Biochemist: The target is a bacterial DUF2283 domain-containing protein: MTIEYSKEADAIYVYFKEEFVAKSKEIEDGVVIDFDEKGQLIGIEVLDVSQRFSLSDIVNVNIENLPVEAVSK

The starting binder is an antibody Fv, numbered sequentially along each chain: VH: QVQLVQSGAEVKKPGASVKVSCKASGYNFRIGEIHWVRQAPGQGLEWMGWIRPVIGKTNYTQMFQGRVTMTRDTSISTAYMEVSRLRSDDTAVYYCARANTSWDEGYGMDVWGKGTTVTVSS VL: QSALTQPPSASGSPGQSVTISCTGTSSNIGNSDLISWYQQHPGKAPKLMIYEVSNRSSGVPDRFSGSKSGNTASLTVSGLQAEDEADYYCSSRANETSLVFGGGTKLTVL

Folding the sequences together gives this model.
């Protein structure tokens, strides 16, 4: 999982795969979900991040309750 | 209504760089990807790579890795493609194209720029 | 890296049908539906004709049809007209991150 912030676009992208986007759906204004050919999640983009959040609120990432199988590989 | 407008023709010497622009209008530029495709004189279409404008993520074909840089400016809905260390065999028409990712339509490069001719001559 | 193979040329007389093949692998043709066909007249940008194997793009006459069987996609142009004389390219995924075009087919209307 990768979380990228773009100051240029004022956007965050959370993505799980390194694939081209086959389908995209805007589920609300400024929130877009990207899917691969098989309809599986590639990533989630959030626009206008500076208007939605303070940047100090999003620079810290906590992953809680991570499964042992995910860590062991 | 959807349009991609490309910058004008370029003449370059070997070893130089060229940067082609592609201005989008009529759709949300941040969604999906812009693809770059080139065509040498008398040759077929050659896929170069894509840029995902939301964060500037890119993917290039192996042939262009290290020589191509794709960027964008979302404030003016414009994608850029730069090729460095130009050779005479980089002489081609360079196209940008939108990959349609809408659920109501289907996947394909349904909008193309008119192309930018880049001539590399010694 | 996967390649798509097209015949370099095809021809037919006005009113006849011509089929252009695009052969790949199971990963880019057999098990993928992101197959598209593009028409290109000399000096012009490519135009999307068929997307997702068999769907016609907006404004494309129904005499253009697409299909696939196994690892081969096909474009059929029926009722050939003079303006159908052009280069035709298939495209699909090369892998999960990349696309690829076929080598192109020059269609001549005799």
């Amino acid at each position: 999982m990768t979380i990228e912030y773009s100051k240029e676009a004022d956007a965050i992208y959370v993505y799980f795969k390194e694939e081209f986007v086959a389908k995209s759906k805007e589920i609300e204004d400024g929130v877009v979900i990207d899917f691969d050919e098989k309809g599986q999640l590639i990533g989630i983009e959030v626009l206008d991040v500076s208007q939605r959040f303070s940047l100090s609120d999003i620079v810290n990432v906590n992953i809680e309750n991570l499964p042992v199988e995910a860590v062991s590989k | 209504q959807v349009q991609l407008v490309q910058s004008g023709a370029e003449v370059k010497k070997p070893g130089a760089s060229v940067k082609v622009s592609c201005k989008a209008s009529g759709y949300n530029f941040r969604i999906g990807e812009i693809h770059w495709v080139r065509q040498a004189p008398g040759q077929g279409l050659e896929w170069m790579g894509w840029i995902r404008p939301v964060i500037g993520k890119t993917n290039y074909t192996q042939m262009f890795q290290g020589r191509v840089t794709m960027t964008r400016d979302t404030s003016i809905s414009t994608a850029y493609m730069e090729v460095s260390r130009l050779r005479s065999d980089d002489t081609a028409v360079y196209y940008c194209a939108r990959a349609n990712t809408s659920w109501d339509e289907g996947y394909g490069m349904d909008v193309w720029g008119k192309g930018t001719t880049v001539t590399v001559s010694s | 890296q996967s390649a798509l193979t097209q015949p370099p040329s095809a021809s037919g007389s006005p009113g006849q049908s011509v089929t252009i093949s695009c052969t790949g692998t199971s990963s880019n043709i057999g098990n993928s539906d992101l197959i598209s066909w593009y028409q290109q007249h000399p000096g012009k940008a490519p135009k999307l004709m068929i997307y997702e194997v068999s769907n016609r793009s907006s404004g494309v006459p129904d005499r253009f049809s697409g299909s696939k069987s196994g690892n081969t996609a096909s474009l059929t142009v029926s009722g050939l007209q003079a303006e159908d004389e052009a280069d035709y390219y298939c495209s699909s995924r090369a892998n999960e991150t990349s696309l690829v075009f076929g080598g192109g087919t020059k269609l001549t209307v005799l």

Where does it sit?

Structural biologist: Mainly over the target's Glu18–Lys25 stretch and the strand face bearing Tyr13. Every structure and binding change here is a computed prediction, not a laboratory measurement.

Biochemist: What happens to affinity with heavy-chain Ser102Asp and light-chain Glu96Asp?

Structural biologist: Predicted affinity rises, making this the reference, our best design so far. In CDR-L3, the shorter Asp96 keeps its backbone hydrogen bond to target Phe20, though its charge lies near target Glu19. Position 102 in CDR-H3 stays peripheral, while heavy-chain Arg30 gains a salt bridge to target Asp48. Neither substitution can be credited alone.

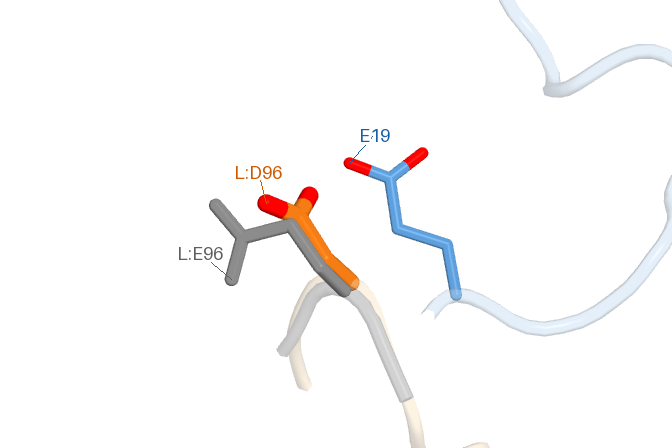
Light-chain Glu96Asp beside target Glu19, with the old side chain gray, the new one orange and target residues blue. These views use one predicted model apiece and draw its polar contacts as dashes; the discussion ignores those that don't recur across predictions.

Biochemist: Does heavy-chain Lys57Leu/Ala99Leu enhance binding?

Structural biologist: No, it reduces predicted binding. Position 57 in CDR-H2 gives up its salt bridge to target Glu18, and neither leucine finds a lasting contact to compensate.

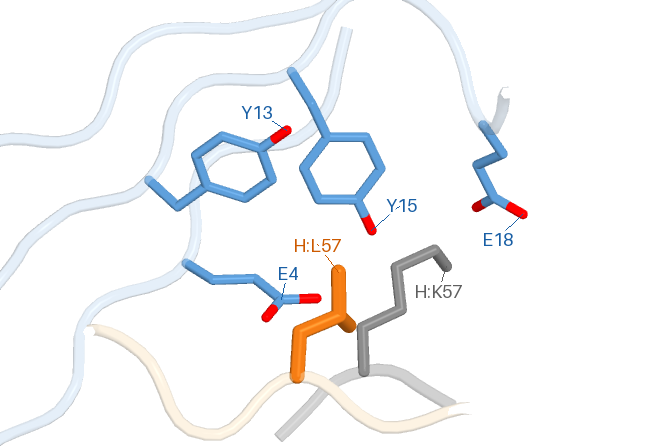
Heavy-chain Lys57Leu with target Tyr13, Tyr15 and Glu18.

Biochemist: How would heavy-chain Pro53Val/Asp102Asn with light-chain Ser98Gly change the interaction?

Structural biologist: It is expected to weaken it. All three positions only graze the target, but heavy-chain Glu33 loses its hold on target Phe20 and Val21. Removing a proline and adding a glycine may loosen the loops.

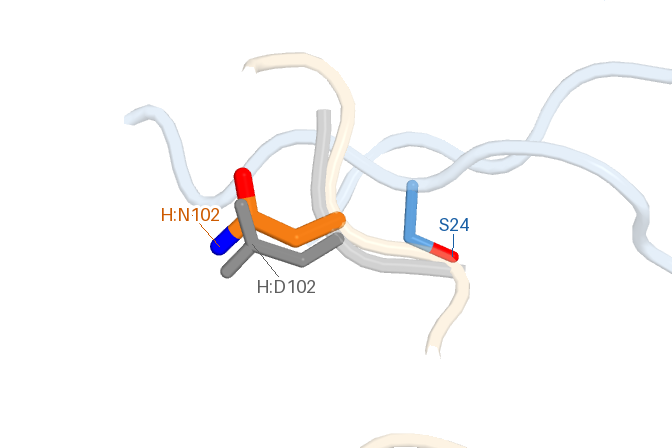
Heavy-chain Asp102Asn near target Ser24.

Biochemist: True or false: heavy-chain Trp50Phe/Lys57Asp with light-chain Leu34Pro binds less well than the reference.

Structural biologist: True, far less well by prediction, with no reliable placement. Heavy-chain Trp50 and light-chain Leu34 both pack against target Phe20 in the reference. Altering them may disturb that packing, while Asp57 would face the like-charged target Glu18.

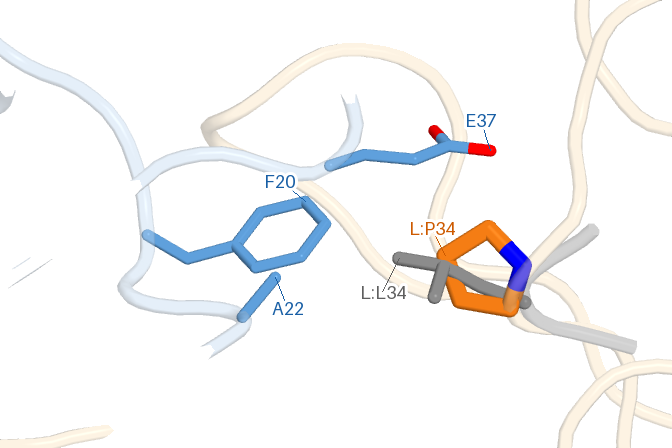
Light-chain Leu34Pro, overlaid on the reference pose, with target Phe20, Ala22 and Glu37.

Biochemist: How would heavy-chain Ile55Thr/Asn100Asp/Asp102Ser fare?

Structural biologist: Likely far worse than the reference; the modelled pose is uncertain. Ile55 normally lies against target Glu4, Tyr13 and Tyr15, and a smaller, polar threonine may cover those rings poorly. The other two positions make only glancing contact.

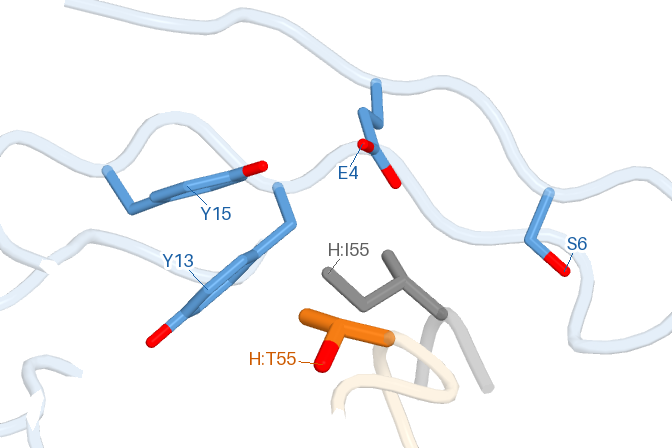
Heavy-chain Ile55Thr, overlaid on the reference pose, with target Glu4, Tyr13 and Tyr15.

Biochemist: Does heavy-chain Trp50Asn/Trp103Tyr improve or worsen binding?

Structural biologist: It worsens predicted binding. Tyr103 preserves the tryptophan's contacts with target Lys23, Ser24, Lys25 and Phe35. Asn50, however, no longer reaches target Phe20, making that lost aromatic packing the likelier cause.

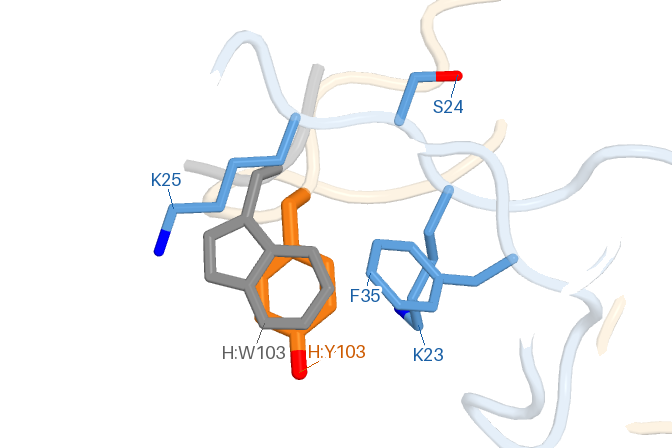
Heavy-chain Trp103Tyr with target Lys23, Ser24, Lys25 and Phe35.

Biochemist: What do heavy-chain Arg52Trp/Val54Leu and light-chain Ser98Arg do to affinity?

Structural biologist: Predicted affinity falls sharply. Leu54 reaches more of the target, but Trp52 loses arginine's hydrogen bonds to target Tyr13 and the Glu19 backbone, and heavy-chain Glu33 disengages. Arg98 finds no partner. Extra packing apparently cannot replace those polar links.

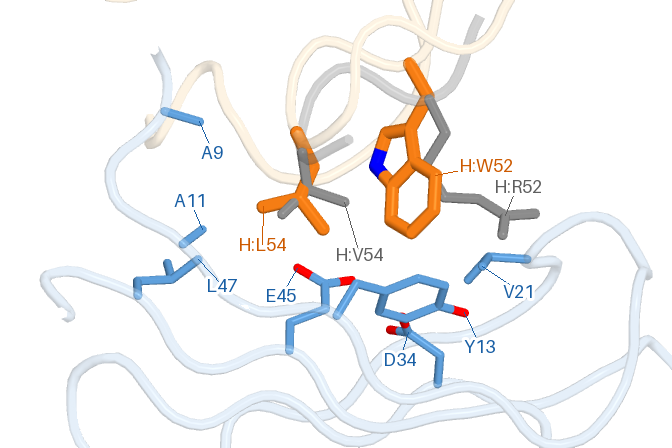
Heavy-chain Arg52Trp/Val54Leu with target Ala11, Tyr13, Val21 and Glu45.

Biochemist: Is binding enhanced by light-chain Leu34Phe/Ser98Thr?

Structural biologist: No, the model has it greatly reduced. Phe34 in CDR-L1 adds contact with target Ala22, and Thr98 stays marginal. Heavy-chain Glu33 and Arg52 both lose packing, so the bulkier ring may shift the fit.

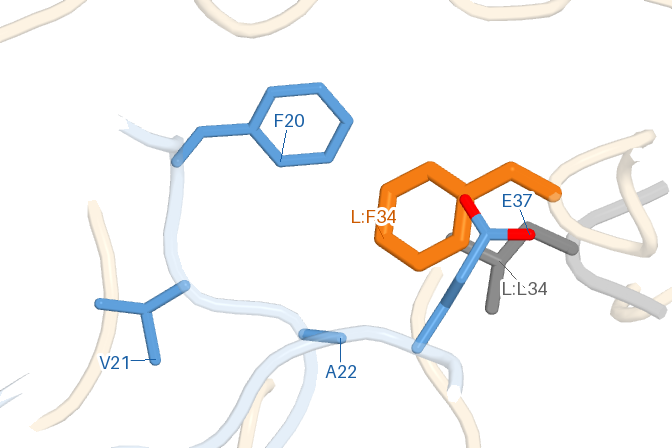
Light-chain Leu34Phe with target Phe20, Ala22 and Glu37.

Biochemist: How would heavy-chain Thr101His/Tyr107Thr with light-chain Ser32Leu affect the interaction?

Structural biologist: It should weaken it greatly, and no dependable pose is predicted. In the reference, Thr101 hydrogen-bonds to target Ser24, Tyr107 covers target Phe20 and Ala22, and Ser32 hydrogen-bonds to target Glu37. Both bonding hydroxyls and the covering ring go at once.

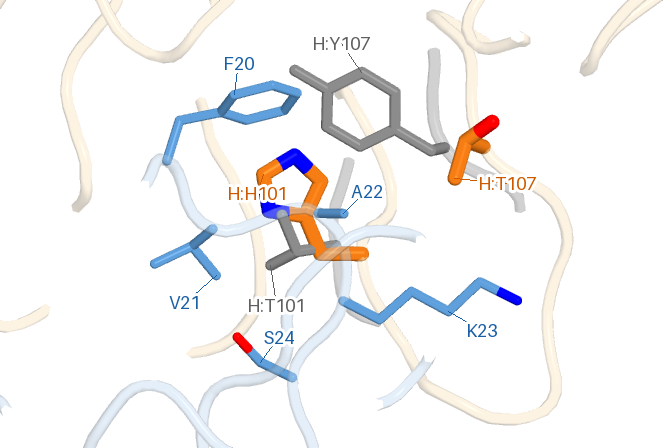
Heavy-chain Thr101His/Tyr107Thr with target Phe20 through Ser24.

Biochemist: True or false: heavy-chain Tyr107Glu with light-chain Asp96Ser falls short of the reference.

Structural biologist: True, by a wide predicted margin. Glu107 abandons target Phe20 and Ala22, a nonpolar patch ill suited to a carboxylate. Ser96 removes the like-charge pairing with target Glu19, but loses the backbone bond to Phe20.

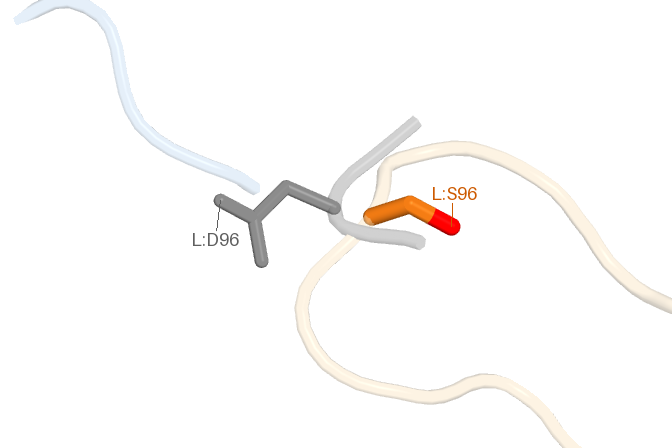
Light-chain Asp96Ser, with the old binder overlaid on the new pose and no target residue near enough to draw.

Biochemist: How would heavy-chain Asp102Tyr with light-chain Leu34Phe compare?

Structural biologist: Likely worse than the reference in the model. Tyr102 remains peripheral, while Phe34 trades target Phe20 for Ala22 and Lys23. Both Phe34 variants lose ground, suggesting leucine fits better, though neither isolates it.

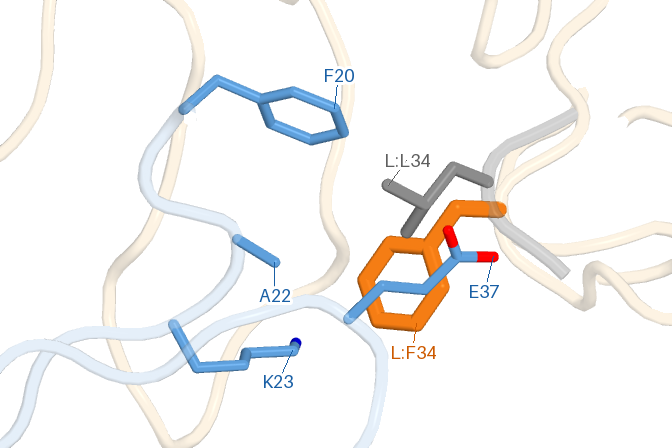
Light-chain Leu34Phe with target Phe20, Ala22, Lys23 and Glu37.

Biochemist: Is heavy-chain Arg52Lys/Lys57Leu/Tyr107Phe better or worse for binding?

Structural biologist: Better, as predicted, and it becomes the reference. Lys52 lets go of target Tyr13 but keeps the bond to the Glu19 backbone. Phe107 covers the same patch without a hydroxyl. Leu57 now packs against target Tyr15 and Glu18, and heavy-chain Trp50 adds contact with Glu18 and Glu19. Leu57 made no such contacts earlier, so its value seems to depend on its neighbours.

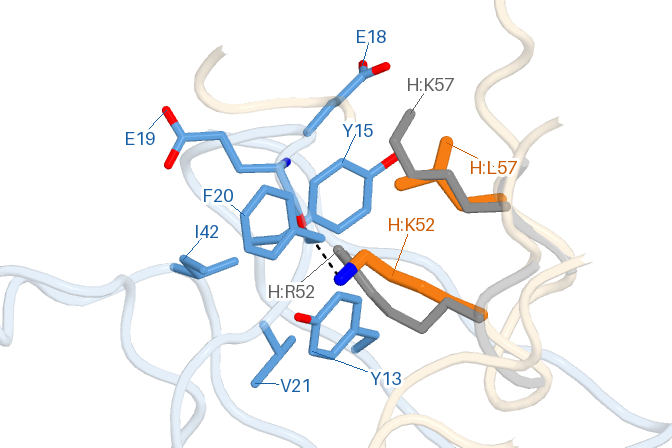
Heavy-chain Arg52Lys/Lys57Leu with target Tyr13, Tyr15, Glu18 and Glu19.

Biochemist: What happens to affinity with heavy-chain Lys52Thr/Asp102Arg?

Structural biologist: Computed affinity drops steeply, leaving the pose unresolved. Threonine is probably too short to reach the target Glu19 backbone as lysine does. The charge reversal at 102, near target Lys23, may also contribute.

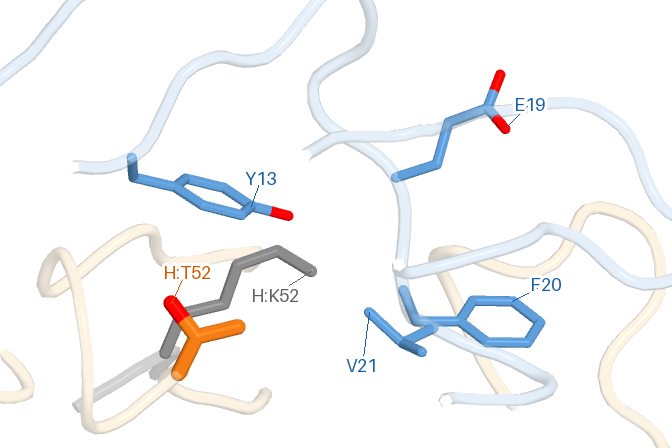
Heavy-chain Lys52Thr, overlaid on the reference pose, with target Tyr13 and Glu19.

Biochemist: Does heavy-chain Leu57Lys with light-chain Asp96Ala enhance binding?

Structural biologist: No, predicted binding is much reduced. Lys57 regains the salt bridge to target Glu18 but gives up packing on Tyr15, and heavy-chain Trp50 loses Glu18. Ala96 keeps its packing and backbone bond. These contacts hardly explain so large a drop.

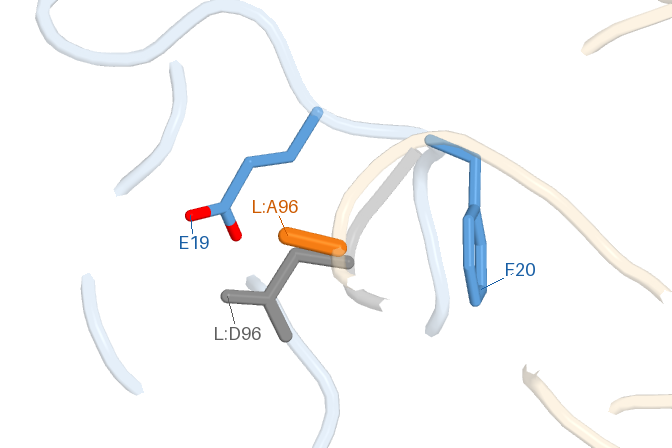
Light-chain Asp96Ala with target Glu19 and Phe20.

Biochemist: How would heavy-chain Val54Ile/Ala99Leu change the interaction?

Structural biologist: It is predicted to strengthen it, giving a new reference. Val54 touches only target Tyr13, whereas the larger isoleucine also reaches Ala11, Glu45 and Leu47. Heavy-chain Lys52 gains a hydrogen bond to target Tyr13. Leu99 just brushes target Val21, so Ile54 is the likelier contributor.

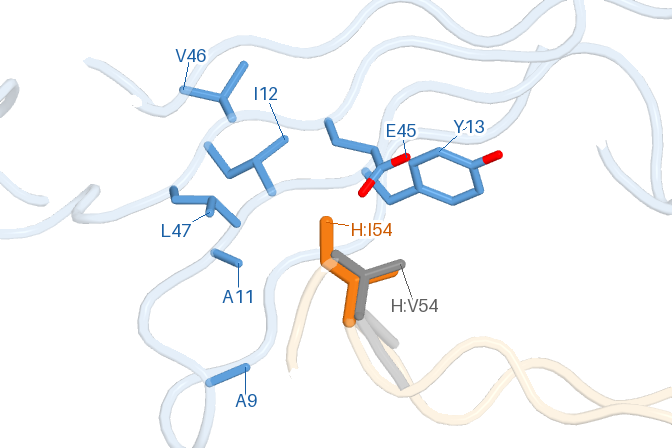
Heavy-chain Val54Ile with target Ala11, Tyr13, Glu45 and Leu47.

Biochemist: True or false: heavy-chain Ile31Val with light-chain Leu99Ser binds less well.

Structural biologist: True, much less well in the prediction, which yields no trustworthy pose. Ile31 in CDR-H1 rests against target Val32 and Leu47, and light-chain Leu99 against target Phe20. Shrinking both probably leaves hydrophobic gaps.

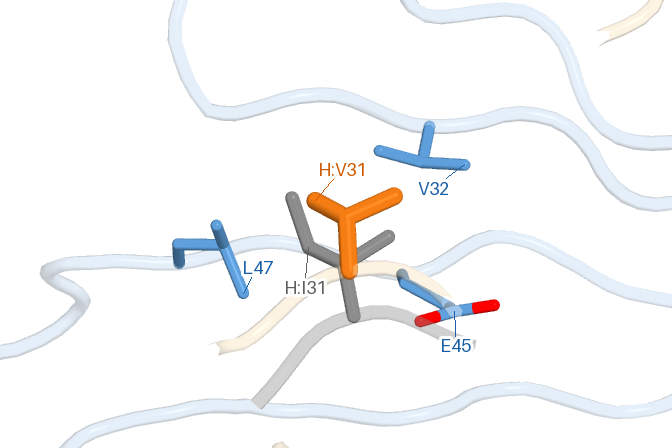
Heavy-chain Ile31Val with target Val32, Glu45 and Leu47.

Biochemist: Which design is best overall?

Structural biologist: The one carrying heavy-chain Arg52Lys/Val54Ile/Lys57Leu/Ala99Leu/Ser102Asp/Tyr107Phe and light-chain Glu96Asp. Its interface is confidently modelled, and it is predicted to bind far better than the start.

Its sequences are: VH: QVQLVQSGAEVKKPGASVKVSCKASGYNFRIGEIHWVRQAPGQGLEWMGWIKPIIGLTNYTQMFQGRVTMTRDTSISTAYMEVSRLRSDDTAVYYCARLNTDWDEGFGMDVWGKGTTVTVSS VL: QSALTQPPSASGSPGQSVTISCTGTSSNIGNSDLISWYQQHPGKAPKLMIYEVSNRSSGVPDRFSGSKSGNTASLTVSGLQAEDEADYYCSSRANDTSLVFGGGTKLTVL

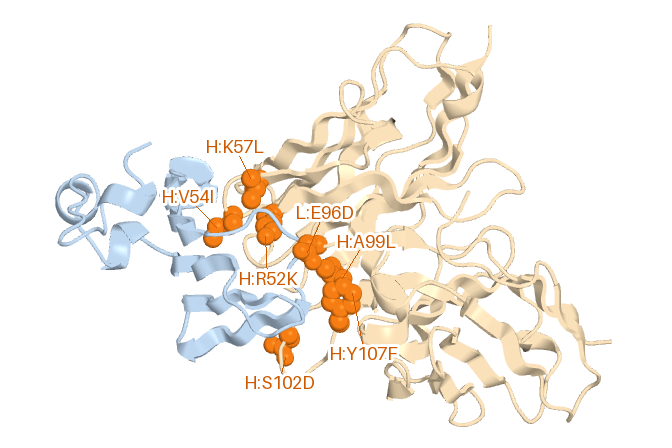
The whole final complex, target pale blue and binder pale orange, with side chains that differ from the start as orange spheres.

Biochemist: What does this target want from a binder?

Structural biologist: The predictions favor enclosing target Phe20 with aromatics at heavy-chain 50 and 107 and leucines at light-chain 34 and 99. On the target's strand face, they favor aliphatic side chains at heavy-chain 31, 54, 55 and 57, with an aromatic at 103 against target Phe35.

Polar anchors complete the fit: a long, basic residue at heavy-chain 52 for target Tyr13 and the Glu19 backbone, heavy-chain Glu33 for the target Val21 backbone, heavy-chain Thr101 for target Ser24, and light-chain Ser32 and Arg93 for target Glu37. Heavy-chain framework Arg72 and Thr74 hold target Glu8.

Since substitutions come in groups, the cautions are inferences: avoid shrinking the hydrophobic contacts, putting charge at heavy-chain 107, enlarging light-chain 34, or making heavy-chain 52 short or aromatic.